Designing a minibinder against a thioredoxin domain-containing protein

The surface covered by this binder combined a cluster of loops, bearing a tryptophan and two methionines, with the hydrophobic N-terminal stretch of the chain. It belonged to a thioredoxin domain-containing protein from Sphingomonadaceae, and the binder was a three-helix miniprotein of 64 residues. Every structure and every effect on binding came from computational prediction, with nothing measured.

Target sequence: MRVSIVLLSAILLAACGDKASPPAGQANEAVAASPDEAAPAPAAPRGGGLDTSHAGEAAPTLGFVDPAGKPVTLAAFRGKPVLLNLWATWCGPCVKELPTLDALATKEAARLHVVTLSQDMDPAKVPPFFAARNFRTLKPYTDPKMAWVPAVASNLPTSILYDAQGKEVWRTVGDLDWTGTTATAALAKVLG

Starting binder: QSNEERIMAFFFKQMFKQPGVKEELTDEQFDEIVKDMMGDDPELQKMYKDYFKEKEKEYLKKNQ

Predicted structure:
Amino acid sequence: MRVSIVLLSAILLAACGDKASPPAGQANEAVAASPDEAAPAPAAPRGGGLDTSHAGEAAPTLGFVDPAGKPVTLAAFRGKPVLLNLWATWCGPCVKELPTLDALATKEAARLHVVTLSQDMDPAKVPPFFAARNFRTLKPYTDPKMAWVPAVASNLPTSILYDAQGKEVWRTVGDLDWTGTTATAALAKVLG
Amino acid sequence: QSNEERIMAFFFKQMFKQPGVKEELTDEQFDEIVKDMMGDDPELQKMYKDYFKEKEKEYLKKNQ
């Protein structure tokens, strides 16, 4: 295989065998970083990696599905700021941050909507995943049409903050401790 | 680029972030990651594997 990684290398597998050496082209070297990994922004903001290049843009009108299985858009959440979190059950960093998103959502329930929108290709995986974790506030929103990832995200997790009028304030890529000071500072713009 | 192609490109990039992905994957390891990402639909799994093979060929050509 290979593959991967540097991936260079990575790659393909020929067989599950023991052909330990990759047959093909080792295309690559074992140096693991994906060449297509979303590069960090070169202009790292001093505030912790918030991307404001889309600030002021209206939220997409793309649909998704609420926990009851009903179609919904972000318009249903107007009147409060929305922290939209794009994630998936197979995304390790996404799963790692979910408990901190739940703590944030519970603490700020009166002032903020936290919408965790799964990008799982099989949305039926999501409700049992949530049930196993006993979140206090987070709910399993799904995107069966996979409309959101191709429109707004190159990596997971991606979190996008919208103000009460549905205009983007910032977005960030990568996991965060949503109970920490970085998150508190980032949310102050909409929470006061 | 079609919406389907954008979705496949997204998942192509995520393959390299999965745990255990190194310079080499066995066929079994690759198939398991594809199933996790694409679900149990064999046609969707095949579509992604074909996309992955094509992108890998393009990468190898570029770096020869």

Each design carried two mutations and was compared with the parent sequence, meaning the highest-ranked binder up to that point. Residues of the target are labelled as such, and all others are the binder's.

Introducing D27E and F30V, both in helix 2, lowered predicted binding. D27 had no regular partner, whereas F30 had rested against target M1. The design could not be placed reliably on the target, so a cost from shrinking that ring to valine was only an inference.

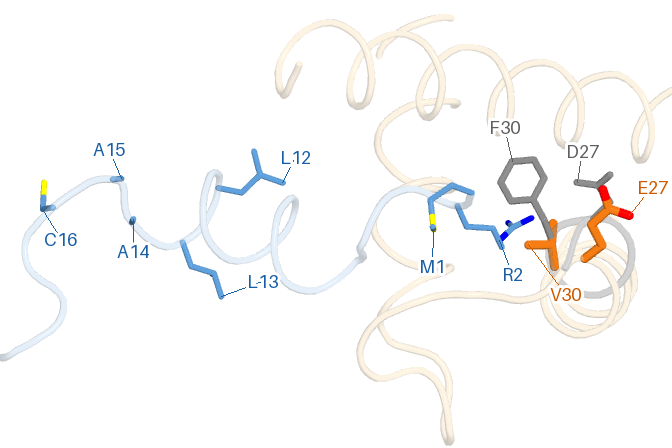
D27E and F30V near target M1, R2 and L12 to C16, with old side chains in gray, new ones in orange and target residues in blue. Only one of the repeated predictions is pictured each time, with dashes for its possible hydrogen bonds; the description keeps to bonds found in a majority of the models.

With Q14Y and M37F, modelled binding suffered greatly. Q14 in helix 1 and M37 in helix 2 had both touched target W90, and Q14 had also hydrogen-bonded to the backbone of target S154. No dependable pose emerged. The new rings may have crowded the tryptophan, or tyrosine may have missed the bond made by the glutamine amide.

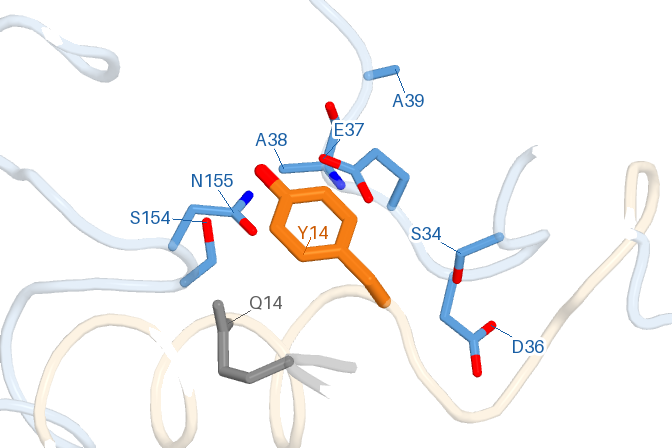
Q14Y laid onto the parent's pose, with target S154, N155, D36 and E37.

The Q14K, Y59L form was predicted to perform far worse than the parent sequence. Y59 in helix 3 had only grazed target V6, L7 and L8, so suspicion fell on position 14, where lysine put a charge in place of a neutral amide. The new pose was too uncertain to check this.

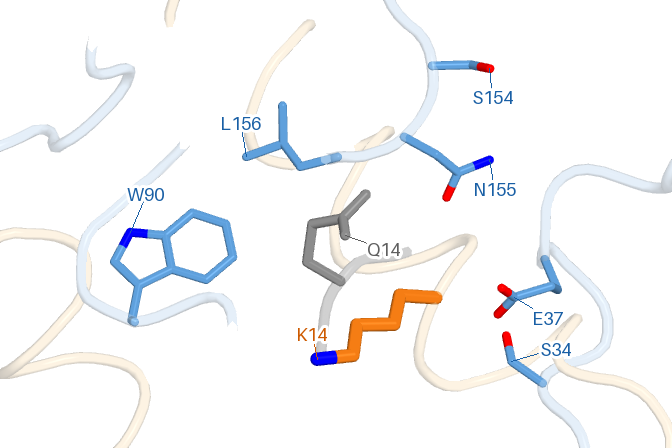
Q14K laid onto the parent's pose, with target W90 and S154 to L156.

Introducing K13N and Q18H raised predicted binding greatly, and this design became the parent sequence. K13 in helix 1 had skimmed target S154, while N13, in a shifted pose, lay against target L12. In the following loop, H18 settled on target W90, which Q18 had hardly reached, plausibly because a flat imidazole suits an indole surface. F10 left that tryptophan, but Q14 gained contact with target N155 and a hydrogen bond to the backbone of target L156, and the main chain of K17 bonded to that of target G92. Neither mutation could be credited alone.

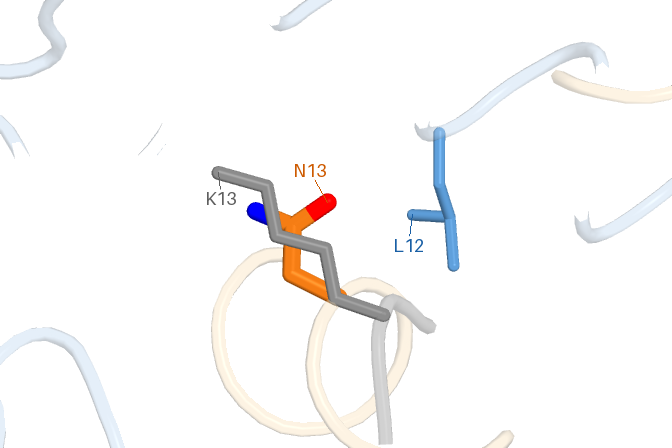
K13N beside target L12, with the old binder laid onto the new pose.

With the loop mutations K22F and E24L, computed binding fell sharply. F22 found no lasting partner where K22 had brushed target I5, and L24 traded a salt bridge with target R2 for a glancing touch on target I5. The binder moved, and K17 lost its bonds to the backbone of target G92 and L156. Added hydrophobic surface apparently offered little when it had nothing to cover.

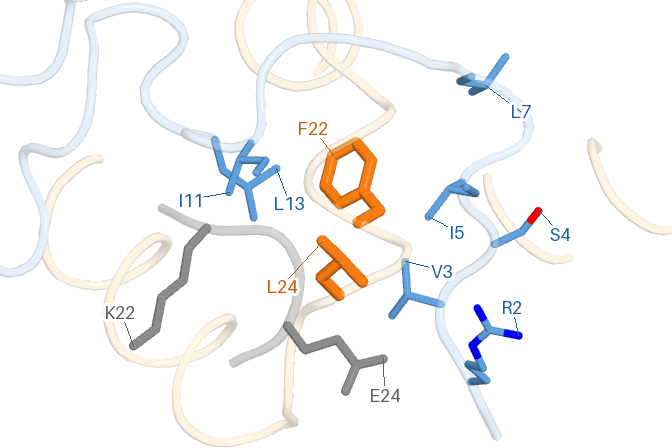
K22F and E24L with target R2 to I5, L7 and I11.

The Q14F, F52Y design ranked far below its parent in predicted binding. Q14 had hydrogen-bonded to the backbone of target S154 and L156, which a phenylalanine side chain cannot do, and F52 in helix 3 had covered target V3 and L8. The new contacts were unresolved, but loss of the amide fitted the earlier results at position 14.

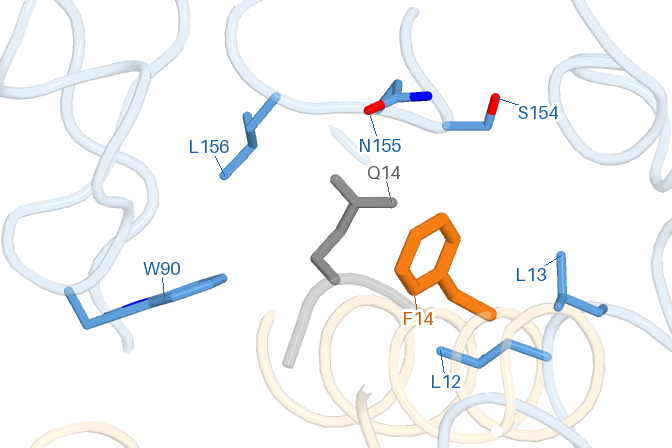
Q14F laid onto the parent's pose, with target W90 and S154 to L156.

Introducing M37K and D40V was expected to weaken binding severely. Valine removed a loop charge that had sat unfavorably near target D122, while lysine put a charge where methionine had leaned on target W90. The second effect may have outweighed the first, although there was no trustworthy pose to show it.

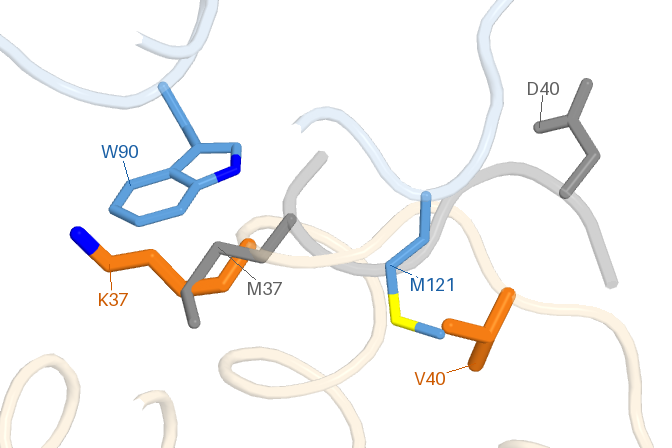
M37K and D40V with target W90 and M121.

With S2N and H18N, modelled binding dropped steeply. S2, at the start of the chain, had lacked a steady partner, while H18 had lain on target W90. The binder's placement became uncertain, and the likelier cause was that the smaller asparagine could not stand in for a ring.

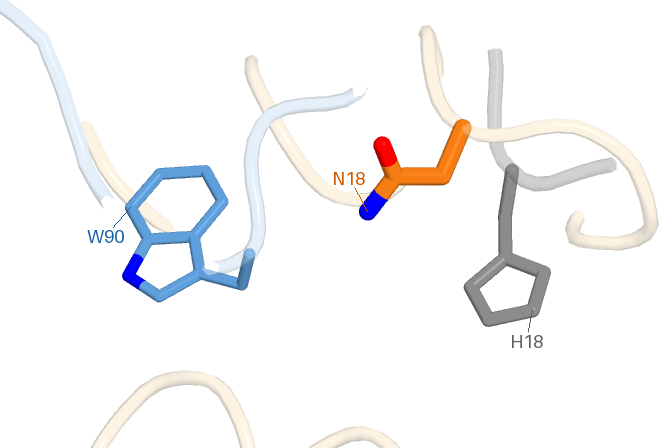
H18N beside target W90.

The I7L, Y59F form was predicted to perform better than the parent sequence, and took its place. In helix 1, L7 kept target M146 but released target M121. F59 kept target L7 and A10 but released target I11, and shedding a hydroxyl may have suited this nonpolar patch. As the pose shifted, F10 reached target P150 and K17 reached target C91 and L156, while F12, E23 and L25 gave up some contacts with the target's N-terminal helix. The share of each mutation remained unknown.

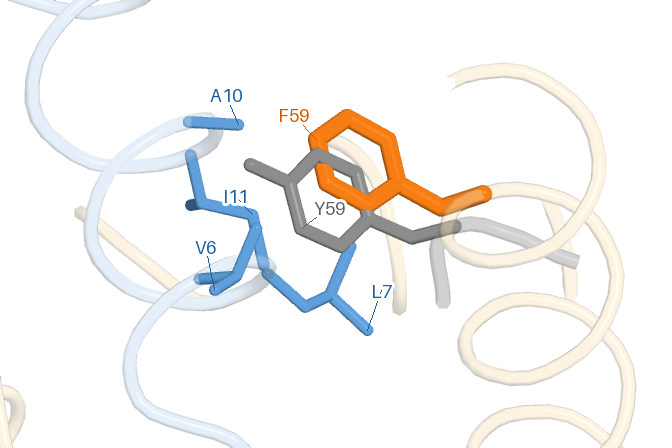
Y59F with target V6, L7, A10 and I11.

Introducing D36E and F59Y lowered predicted binding greatly. In helix 2, D36 had held target K125 by both a backbone hydrogen bond and a salt bridge, and the longer glutamate kept only the hydrogen bond. Y59 regained target I11, while F10 lost target P150 and K17 stopped resting on target L156. A misplaced carboxylate and the restored hydroxyl were both possible causes.

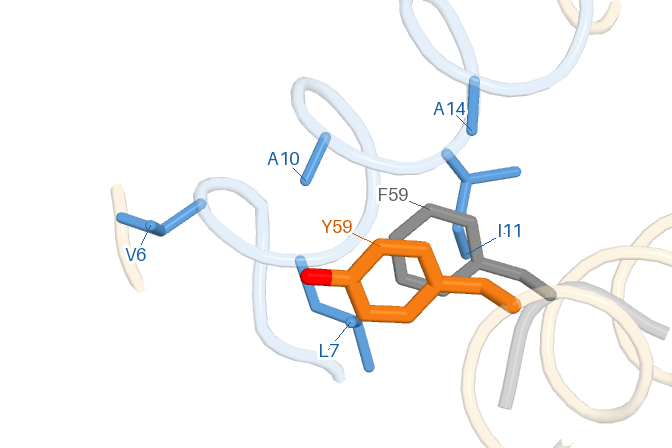
F59Y with target L7, A10, I11 and A14.

With L7I and D36E, computed binding suffered heavily. I7 added target M121 and P150 to its contact with target M146, and E36 touched target W90. However, the salt bridge to target K125 vanished, as did the bond from K17 to the backbone of target L156. The extra packing seemingly did not repay those polar losses.

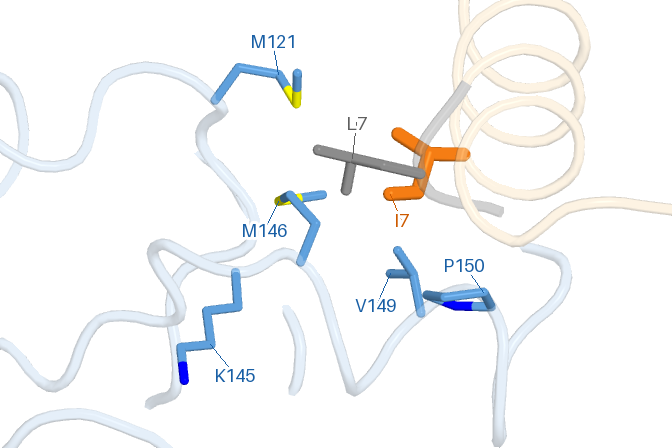
Binder L7I with target M121, M146, V149 and P150.

The M37F, F59Y design fared worse than its parent in predicted binding. F37 stayed on target W90 as methionine had, and Y59 again added target I11. F10 exchanged target P150 for target W90, and K17 lost its packing against target L156. These small rearrangements gave no clear explanation.

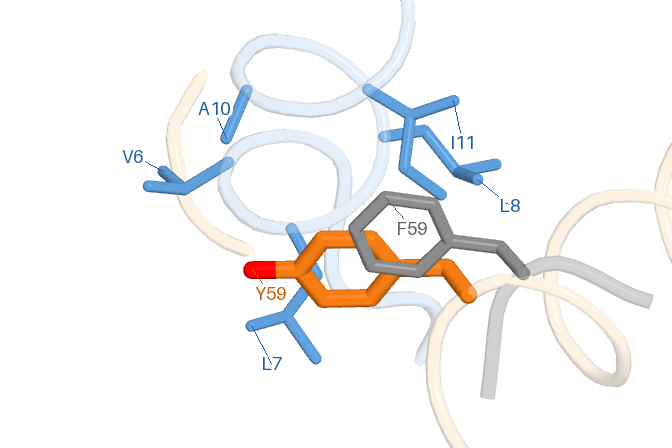
F59Y with target V6 to L8, A10 and I11.

Introducing K17S and L25I cut modelled binding sharply. At the end of helix 1, the long lysine had stretched along target C91, P93 and L156 and bonded to the backbone of the last. Serine kept only the main-chain bond to target G92, presumably being too short for the rest. In the loop, I25 met target V3 and I5 where L25 had met target L8, and in the altered pose Q14 lost its bond to target S154.

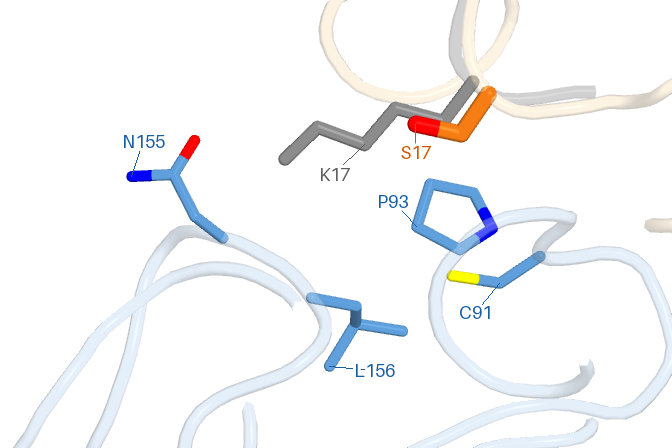
K17S with target C91, P93, N155 and L156.

With F10V and L44Y, predicted binding declined markedly. F10 in helix 1 had spanned target V149, P150, S154 and L156, whereas valine reached target V149, S154 and N155. Y44 in helix 3 touched target M121 just as leucine had. The binder shifted, breaking the bonds from Q14 to target S154 and from K17 to target L156, which suggested that the large ring had helped seat the helix.

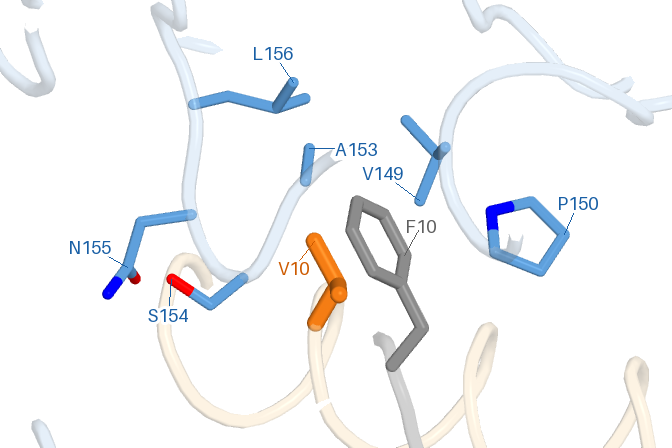
F10V with target V149, P150 and A153 to L156.

The E24P, D36E form was computed to perform far worse than the parent sequence. E24 had made only faint contact with target I5, and D36 had paired with target K125. No convincing pose was obtained. Proline may have strained the loop, but this was also the third large drop involving D36E, a mutation never tested alone.

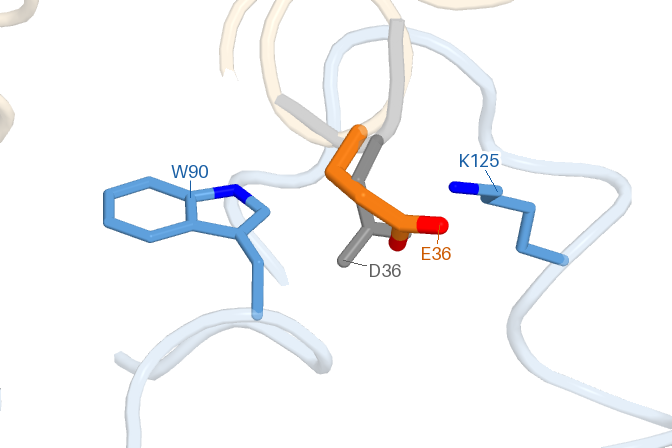
D36E laid onto the parent's pose, with target W90 and K125.

Introducing K22T and F52Y left predicted binding about the same, and the parent sequence was kept. K22 had brushed target L8 and L12, while T22 made a backbone hydrogen bond with target S4. Y52 left target V3, L7 and L8 for target I5 and V6, bonding to the backbone of target I5. The pose moved, and F10 and K17 lost their packing on target P150 and L156 respectively, so those contacts appeared replaceable.

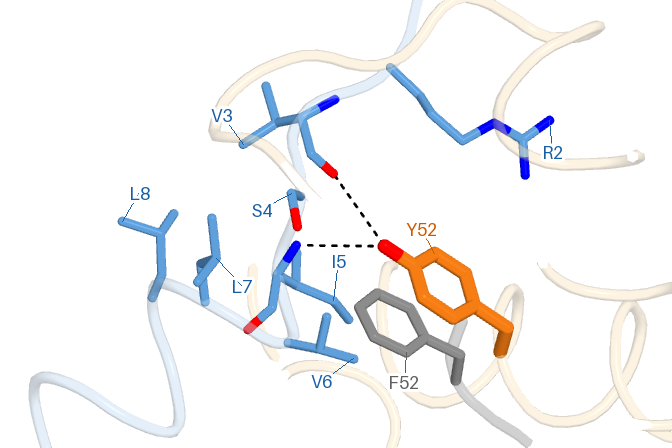
F52Y with target R2 to L8.

The best design overall carried I7L, K13N, Q18H and Y59F. It ranked far above the start in predicted binding, and its interface was modelled with confidence.

Final binder: QSNEERLMAFFFNQMFKHPGVKEELTDEQFDEIVKDMMGDDPELQKMYKDYFKEKEKEFLKKNQ

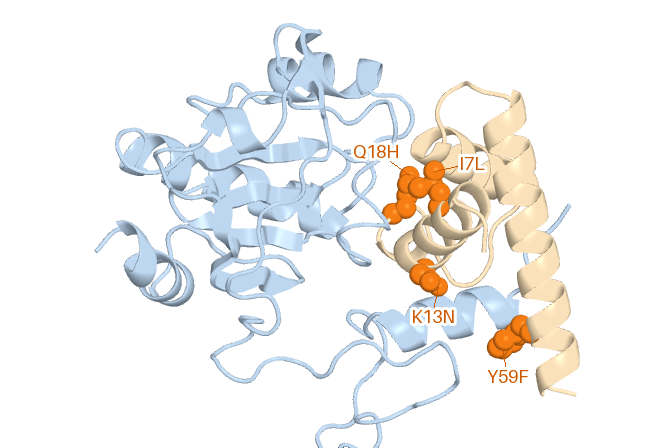
The whole final complex, with the target in pale blue, the binder in pale orange and side chains that differ from the start as orange spheres.

The predictions favored a binder that surrounded target W90 with F11, Q14, a ring at H18 and a flexible nonpolar chain at M37. Helix 1 carried much of the interface, with leucine at 7 on target M146, a large aromatic at 10, a glutamine amide at 14 bonding to the backbone of target S154 and L156, and a long lysine at 17 beside target C91 and P93. A short aspartate at 36 paired with target K125, while F12, F16, L25, F52 and F59 covered the target's hydrophobic N-terminal stretch.

The changes to avoid, by these predictions, were replacing Q14, shrinking positions 10, 17, 18 or 30, lengthening D36, putting lysine or phenylalanine at 37, and making loop positions 22 and 24 hydrophobic. Because mutations always came in pairs, each of these preferences remained an inference.